The nanobody in this study covers a largely helical surface near the amino terminus of its target, an Fe2+/Zn2+ uptake regulation protein from Campylobacterales, along with neighbouring loops. The structures, and all effects on binding described here, come from computer prediction and not from experiment.

The target reads: MKLIEQIKNSGLKATPSRVELLESLYLSNSPQSYEDIRNNFSMDKATFYRNMATFEEKGFISSIESPDKRRYYEYVDKKHAHFFCLSCGNIECLREKIFELENYQIETITVKGYCPKCIKKDEV

The starting nanobody reads: QVQLVESGGGLVQAGGSLRLSCAVSGRSIDDVLSGWFRQAPGKEREFVATISPSGIAALYADSVKGRFTISRDTAKNMVFLQMNSLKIEDTALYYCAVADYSRKRGYRSTDGYDYWGQGTQVTVSS

Here is the predicted structure of the unmutated complex.
């Protein structure tokens, strides 16, 4: 089902700006901050965050706060973990890692450390 | 069978413009993600631009934002790349690519696209 039809089925008006924003997140396949995607559209910051809150309420996206307090958003897909690099601040999806705890309902998994790029930068 | 044929490449002076075309057959562009990639000599194929099946979302590499515009003609089943303010570093073989809309590999990765054209050469001279 196309994203425009999913927006309509949720009871939201499928405005061009909402479709553009949600399609941009879907296609990005990685968590995005306002700064990461603002160059792809002219929506002001307040309108962006209002749409993100609405999309999150409807279950289209989830929000993730990084250790530096920056908020990231991603299209809701299969649950997966995120890796945060403590040096460069990059965020990566860990889609192929399986995290299970018997009899627990896991909501989020966050892994923190140093990415390969930052490990190489510190090599002697 | 899905086939993509690029055209419109050539030699142009820096600061000039070119328009690339991609004729898509075997699949409606309304049903696919359509994108442009490029490969300079000695480099990996890199993302340039993509447009959603709805035609509403157009996404660009940072290096081309404000200079390049991706567009479509649904009646002709064609995808275009308007390239303005060309720079020497834009010299590359430009590829058209399409993918099923349900793909989830990300629009910036070559792995995110199912069908590719043969490419059209763009050469920017000083």
């Amino acid at each position: 089902m196309k994203l425009i039809e999913q927006i309509k089925n949720s009871g939201l008006k499928a405005t061009p700006s909402r479709v553009e924003l949600l399609e941009s997140l879907y296609l990005s396949n990685s968590p995005q901050s306002y700064e990461d995607i603002r160059n792809n559209f002219s929506m002001d910051k307040a309108t962006f965050y209002r749409n993100m809150a609405t999309f999150e309420e409807k279950g289209f996206i989830s929000s993730i706060e990084s250790p530096d307090k920056r908020r990231y958003y991603e299209y809701v897909d299969k649950k997966h973990a995120h890796f945060f690099c403590l040096s460069c601040g990059n965020i990566e999806c860990l889609r192929e890692k399986i995290f299970e705890l018997e009899n627990y309902q896991i909501e989020t998994i966050t892994v923190k450390g140093y990415c390969p790029k930052c490990i190489k930068k510190d090599e002697v | 069978q899905v086939q993509l044929v690029e055209s419109g490449g050539g030699l142009v002076q820096a600061g000039g413009s070119l328009r690339l075309s991609c004729a898509v057959s075997g699949r409606s562009i309304d049903d696919v993600l359509s994108g442009w990639f490029r490969q300079a000599p000695g480099k990996e194929r890199e993302f340039v631009a993509t447009i959603s099946p709805s035609g509403i979302a157009a996404l660009y590499a940072d290096s081309v934002k404000g200079r390049f515009t991706i567009s479509r003609d649904t009646a002709k089943n064609m995808v275009f790349l308007q390239m303005n303010s060309l720079k020497i570093e834009d010299t590359a073989l430009y590829y058209c690519a399409v993918a099923d809309y349900s793909r989830k590999r990300g629009y910036r990765s070559t792995d995110g696209y199912d069908y590719w054209g043969q490419g059209t050469q763009v050469t920017v001279s000083s």

Numbering runs sequentially along each chain, without an antibody numbering scheme. Initially, the nanobody's CDR2 loop lies against a target helix: Ser52 and Ser54 hydrogen-bond to the target's Glu23, and Ile56 rests on its Val19 and Glu20. In CDR3, Tyr101 meets the target's Leu3 and Tyr26, and Tyr107 its Leu27 and Ser28. Each design adds mutations to the best nanobody so far, called the template, and is compared with it.

Is Tyr107Thr, in CDR3, predicted to help binding, hinder it, or neither? It hinders. The tyrosine lies against the target's Leu27 and Ser28 and shares a backbone-to-backbone hydrogen bond with Leu27, whereas the mutant has no reliable placement on the target. Threonine has the same backbone atoms, so the likelier problem is that its short side chain cannot replace the ring's packing. The template stays.

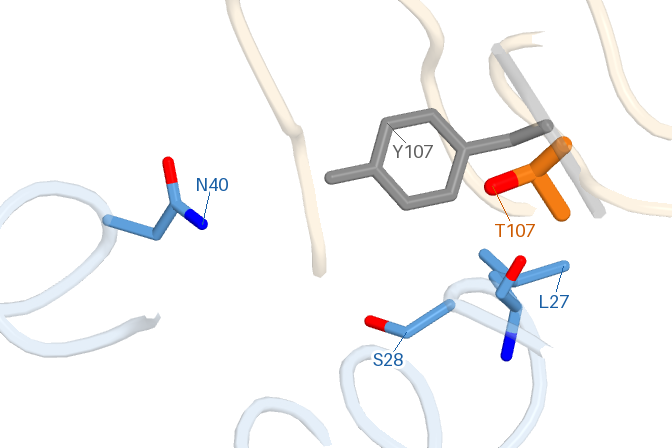
Tyr107Thr is overlaid on the template's pose near target Leu27, Ser28 and Asn40, with the old side chain gray, the new one orange and target residues blue. Throughout, dashed lines are the polar contacts of just the one model drawn; the description keeps to bonds found in a majority of the models.

Would Ile56Leu, Tyr101Arg, Arg105Lys and Tyr107Arg be worth keeping together? No, predicted binding declines sharply, and the model cannot settle on a pose. The mutations at 56 and at the peripheral position 105 are conservative. The other two put flexible, charged chains where rings covered the target's Leu3 and Leu27, which makes them the main suspects, although neither is tested alone.

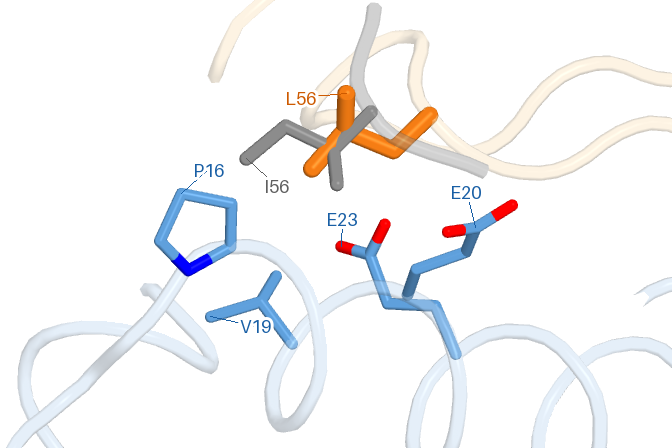
Ile56Leu is shown beside target Pro16, Val19, Glu20 and Glu23.

What are Pro53Thr, Ile56Ser, Arg103Val and Tyr107Phe likely to do to binding? The prediction is a large loss, with no dependable pose. Serine offers less surface than isoleucine to the target's Val19 and Glu20, while phenylalanine preserves the ring at 107. The nanobody's Pro53 and Arg103 have no lasting target contacts, though losing a proline could loosen CDR2. The blame cannot be assigned to any one mutation.

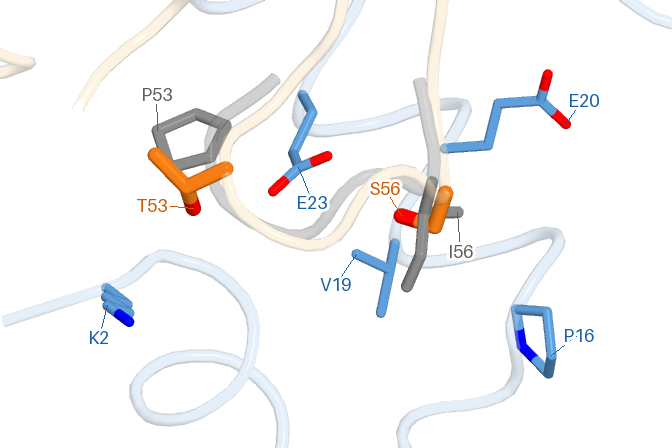
Ile56Ser and Pro53Thr are overlaid on the template's pose near target Lys2, Pro16, Val19, Glu20 and Glu23.

What is the verdict on Ser52Glu, Ile56Gly, Arg105Phe and Gly106Asp? They are a major predicted hindrance, leaving the binding position uncertain. Ser52 hydrogen-bonds to the target's Glu23, and a glutamate in its place would plausibly repel that partner. Glycine also removes the side chain that packs at 56. The original residues at 105 and 106 only graze the target near Asn29.

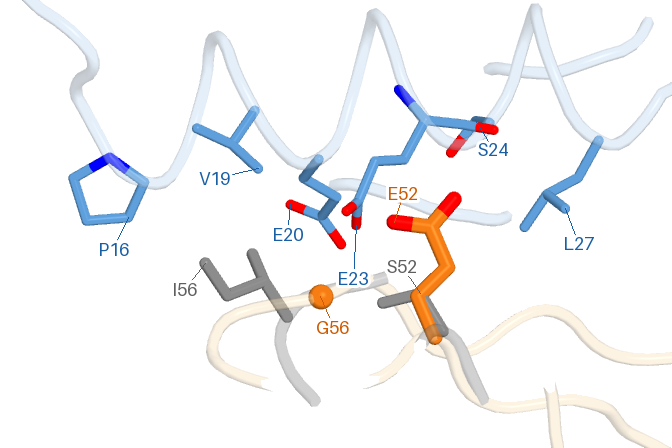
Ser52Glu and Ile56Gly are overlaid on the template's pose near target Pro16, Val19, Glu20, Glu23, Ser24 and Leu27.

If Lys104His and Tyr107Trp were adopted, would binding benefit? No, it is predicted to decline, and no convincing pose emerges. In this template, Lys104 just brushes the target's Tyr26. Tryptophan keeps position 107 aromatic, but its double ring may fit poorly against the target's Leu27 and Ser28. Either mutation could be responsible.

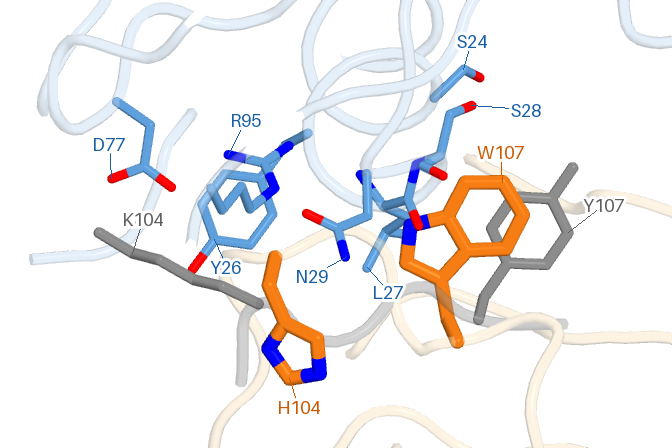
Tyr107Trp and Lys104His are overlaid on the template's pose near target Ser24, Tyr26, Leu27, Ser28, Asn29, Asp77 and Arg95.

How are Ser52Gln, Tyr101Phe, Arg103Pro and Tyr107Asp likely to affect binding? They are expected to diminish it greatly, and the nanobody finds no clear position. Aspartate brings a charge to the target's nonpolar Leu27, glutamine may be too long to reproduce serine's bond to target Glu23, and proline restricts the CDR3 backbone. Amid these changes, the mild substitution at 101 cannot be judged.

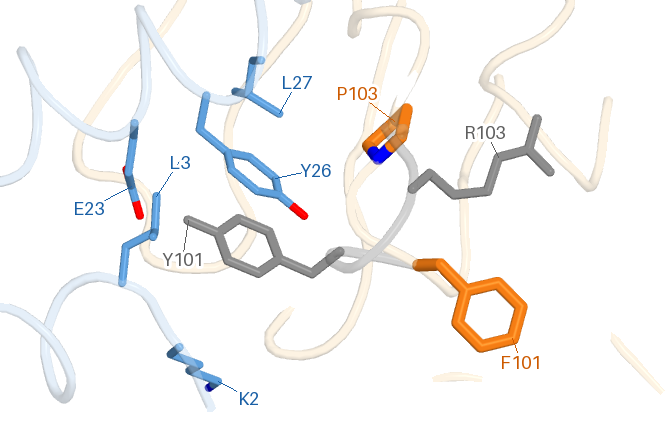
Tyr101Phe and Arg103Pro are overlaid on the template's pose near target Lys2, Leu3, Glu23, Tyr26 and Leu27.

Are Tyr101Leu and Arg105Lys a help, a hindrance, or neither? In the model they are a hindrance, and the pose becomes unreliable. Position 105 keeps its charge and has only a glancing contact with target Asn29 to lose, so suspicion falls on 101. Leucine is hydrophobic, but it may lack the reach and flat face that the ring presents to the target's Leu3.

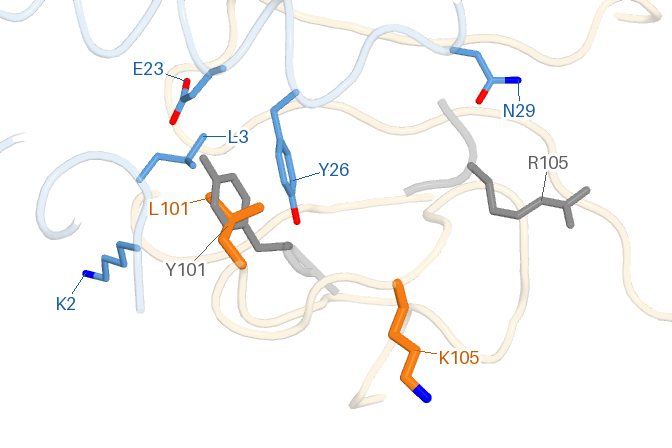
Tyr101Leu and Arg105Lys are shown beside target Lys2, Leu3, Glu23, Tyr26 and Asn29.

Would Tyr101Arg with Arg103Ile be worth adopting? No, computed binding falls steeply, with no trustworthy pose. Arg103 has no regular partner on the target, whereas Tyr101 packs against its Leu3. Arginine probably suits that nonpolar contact poorly, and it brings positive charge toward the target's Lys2. The starting nanobody remains the template.

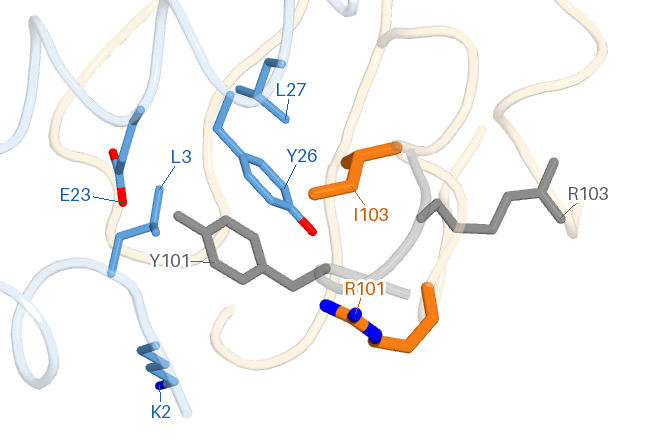
Tyr101Arg and Arg103Ile are overlaid on the template's pose near target Lys2, Leu3, Glu23, Tyr26 and Leu27.

What are Leu33Val, Ile56Ser, Arg103Val and Asp111Asn likely to do? Next to nothing, by prediction, although the pose shifts. Val33, in CDR1, packs on target Leu27 as leucine does. Ser56 gives up the target's Val19, keeps Glu20 and adds a hydrogen bond to Glu23, while the nanobody's Ser52 and Ser54 gain contacts too. Val103 merely brushes target Tyr26, and position 111 stays out of contact. Gains and losses seem to cancel, and the template is unchanged.

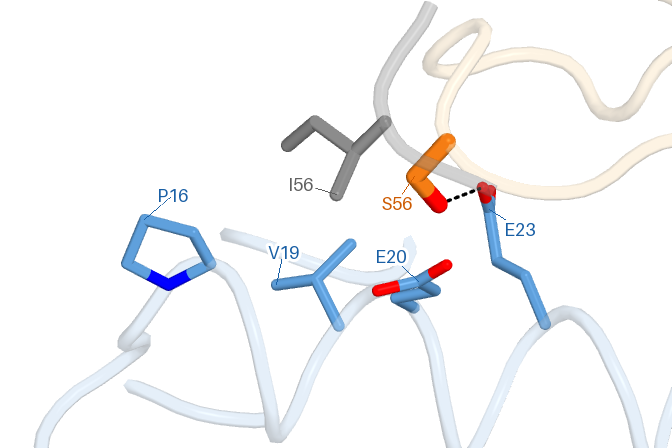
Ile56Ser is shown beside target Pro16, Val19, Glu20 and Glu23.

What is the verdict on Ile56Arg, Ala99Val, Arg103Glu and Gly106Asn? They are a large predicted help, and this design becomes the template. Arg56 retains the packing on the target's Val19 and Glu20 and extends it to Pro16, and its charge should suit this acidic helix. Asn106 hydrogen-bonds to target Asn29, which glycine only grazed. Glu103 lightly touches the target's Tyr26 and Lys78, and Val99 has no steady contact. Elsewhere, Tyr101 gains packing on the target's Met1 and Lys2, and Ser52 on its Glu23. The credit belongs to the four mutations as a group.

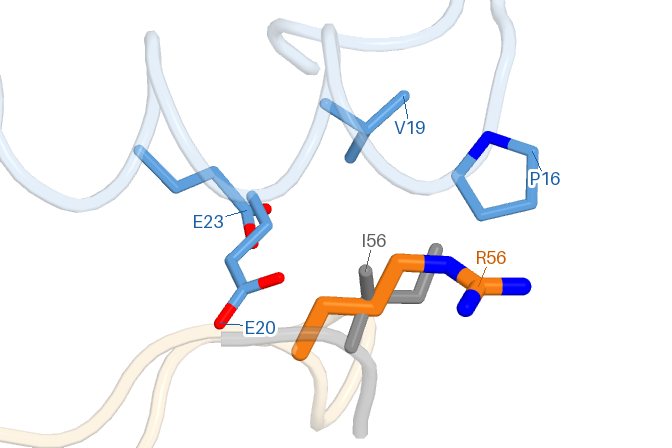
Ile56Arg is shown beside target Pro16, Val19, Glu20 and Glu23.

If Ser102Gly were adopted, would it be worth keeping? Not especially, as predicted binding barely changes. Serine only skims the target's Tyr26, while glycine hydrogen-bonds to it through the backbone. Added flexibility might offset that bond, but the contacts alone do not say. The template keeps serine.

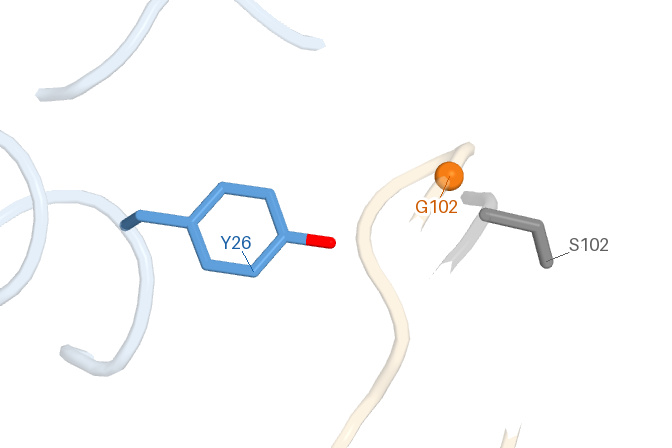
Ser102Gly is shown beside target Tyr26.

What should we expect from Ala57Leu, Ala58Met, Lys104Asp and Asn106Tyr? Predicted binding drops heavily, and the pose is no longer well defined. In the current template, Lys104 hydrogen-bonds to the backbone of the target's Tyr26 and Ser28 and packs on its Tyr26 and Asp77. Aspartate cannot donate such side-chain bonds and may repel Asp77, even though it removes a positive charge near target Arg95. Tyrosine may forfeit the bond to target Asn29, and the bulkier residues at 57 and 58 could crowd the helix. The set is dropped.

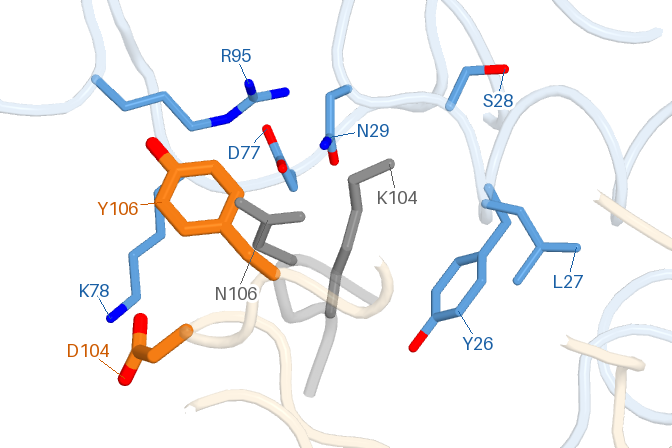
Lys104Asp and Asn106Tyr are overlaid on the template's pose near target Tyr26, Leu27, Ser28, Asn29, Asp77, Lys78 and Arg95.

Does Arg56Thr help, hinder, or do neither? It is predicted to hinder. Threonine still packs on the target's Glu20 and gains a hydrogen bond to Glu23, but it loses Pro16 and Val19. This single mutation shows that arginine is favored over threonine here, presumably for its reach and perhaps its charge. Arg56 stays.

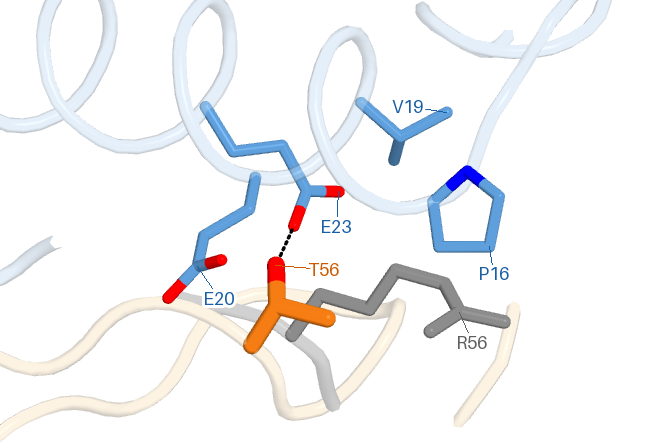
Arg56Thr is shown beside target Pro16, Val19, Glu20 and Glu23.

Would Leu33Val and Tyr107Phe be worth keeping? Yes, predicted binding improves, and both enter the template. Phe107 loses the hydrogen bond that tyrosine now makes to target Tyr26 but still packs on Tyr26 and Leu27. Val33 lightly touches both, where leucine brushes only Leu27. The nanobody's Ser54 gains a backbone bond to target Glu23 and its Tyr101 a bond to target Tyr75, while its Asp30 loses one to target Lys2. The pair may simply seat better. Each mutation has appeared before without a gain, so its companions and template evidently matter.

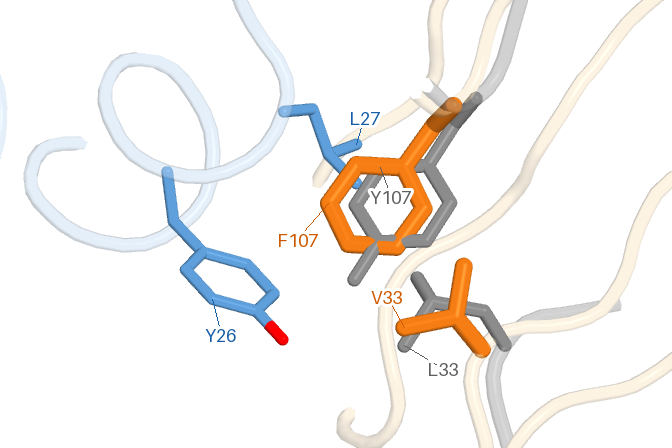
Tyr107Phe and Leu33Val are shown beside target Tyr26 and Leu27.

What is Tyr101Phe alone likely to do to binding? It is expected to enhance it, and the mutation is kept. Phenylalanine gives up the hydrogen bond to the target's Tyr75 and the packing on Met1 and Lys2, but holds on to Leu3 and Tyr26. Meanwhile, the nanobody's Val33 now packs against target Leu27. The ring appears to matter more than the hydroxyl, whose removal may let the nonpolar surfaces settle together.

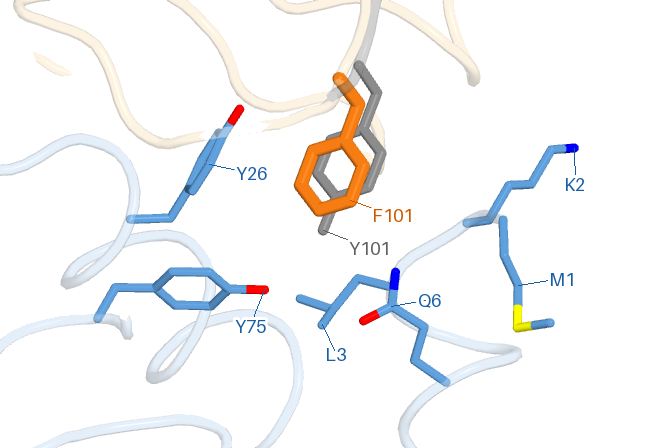
Tyr101Phe is shown beside target Met1, Lys2, Leu3, Gln6, Tyr26 and Tyr75.

This last design is the best overall, with a confidently modelled interface and far better predicted binding than the start. It carries Leu33Val, Ile56Arg, Ala99Val, Tyr101Phe, Arg103Glu, Gly106Asn and Tyr107Phe.

Its sequence is: QVQLVESGGGLVQAGGSLRLSCAVSGRSIDDVVSGWFRQAPGKEREFVATISPSGRAALYADSVKGRFTISRDTAKNMVFLQMNSLKIEDTALYYCAVVDFSEKRNFRSTDGYDYWGQGTQVTVSS

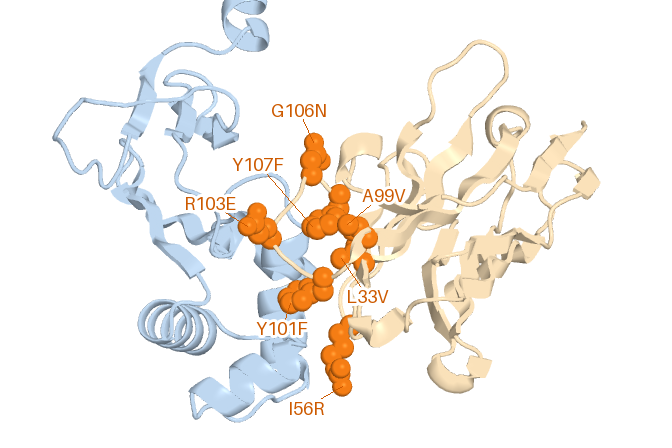
The whole final complex shows the target in pale blue and the nanobody in pale orange, with side chains that differ from the start as orange spheres.

The predictions favor a binder that covers the target's Leu3, Tyr26 and Leu27 with nonpolar side chains: phenylalanine at 101 and 107, supported by Val33 and Leu59. Along the target's helix, they favor small hydrogen-bond donors at 52 and 54 for Glu23, and a long arginine at 56 across Pro16, Val19 and Glu20. Polar CDR3 residues complete the modelled interface. Glu103 forms a salt bridge with target Lys78, Lys104 bonds to the target backbone at Leu25, Tyr26 and Ser28, and Asn106 bonds to target Asn29.

The predictions disfavor threonine in place of Arg56 or of the ring at 107. Judging from combined mutations only, they also argue against charged or aliphatic residues at 101, charge or tryptophan at 107, longer side chains at 52 and an acid at 104. On this surface, an extra hydrogen bond does not appear to be worth a loss of good packing.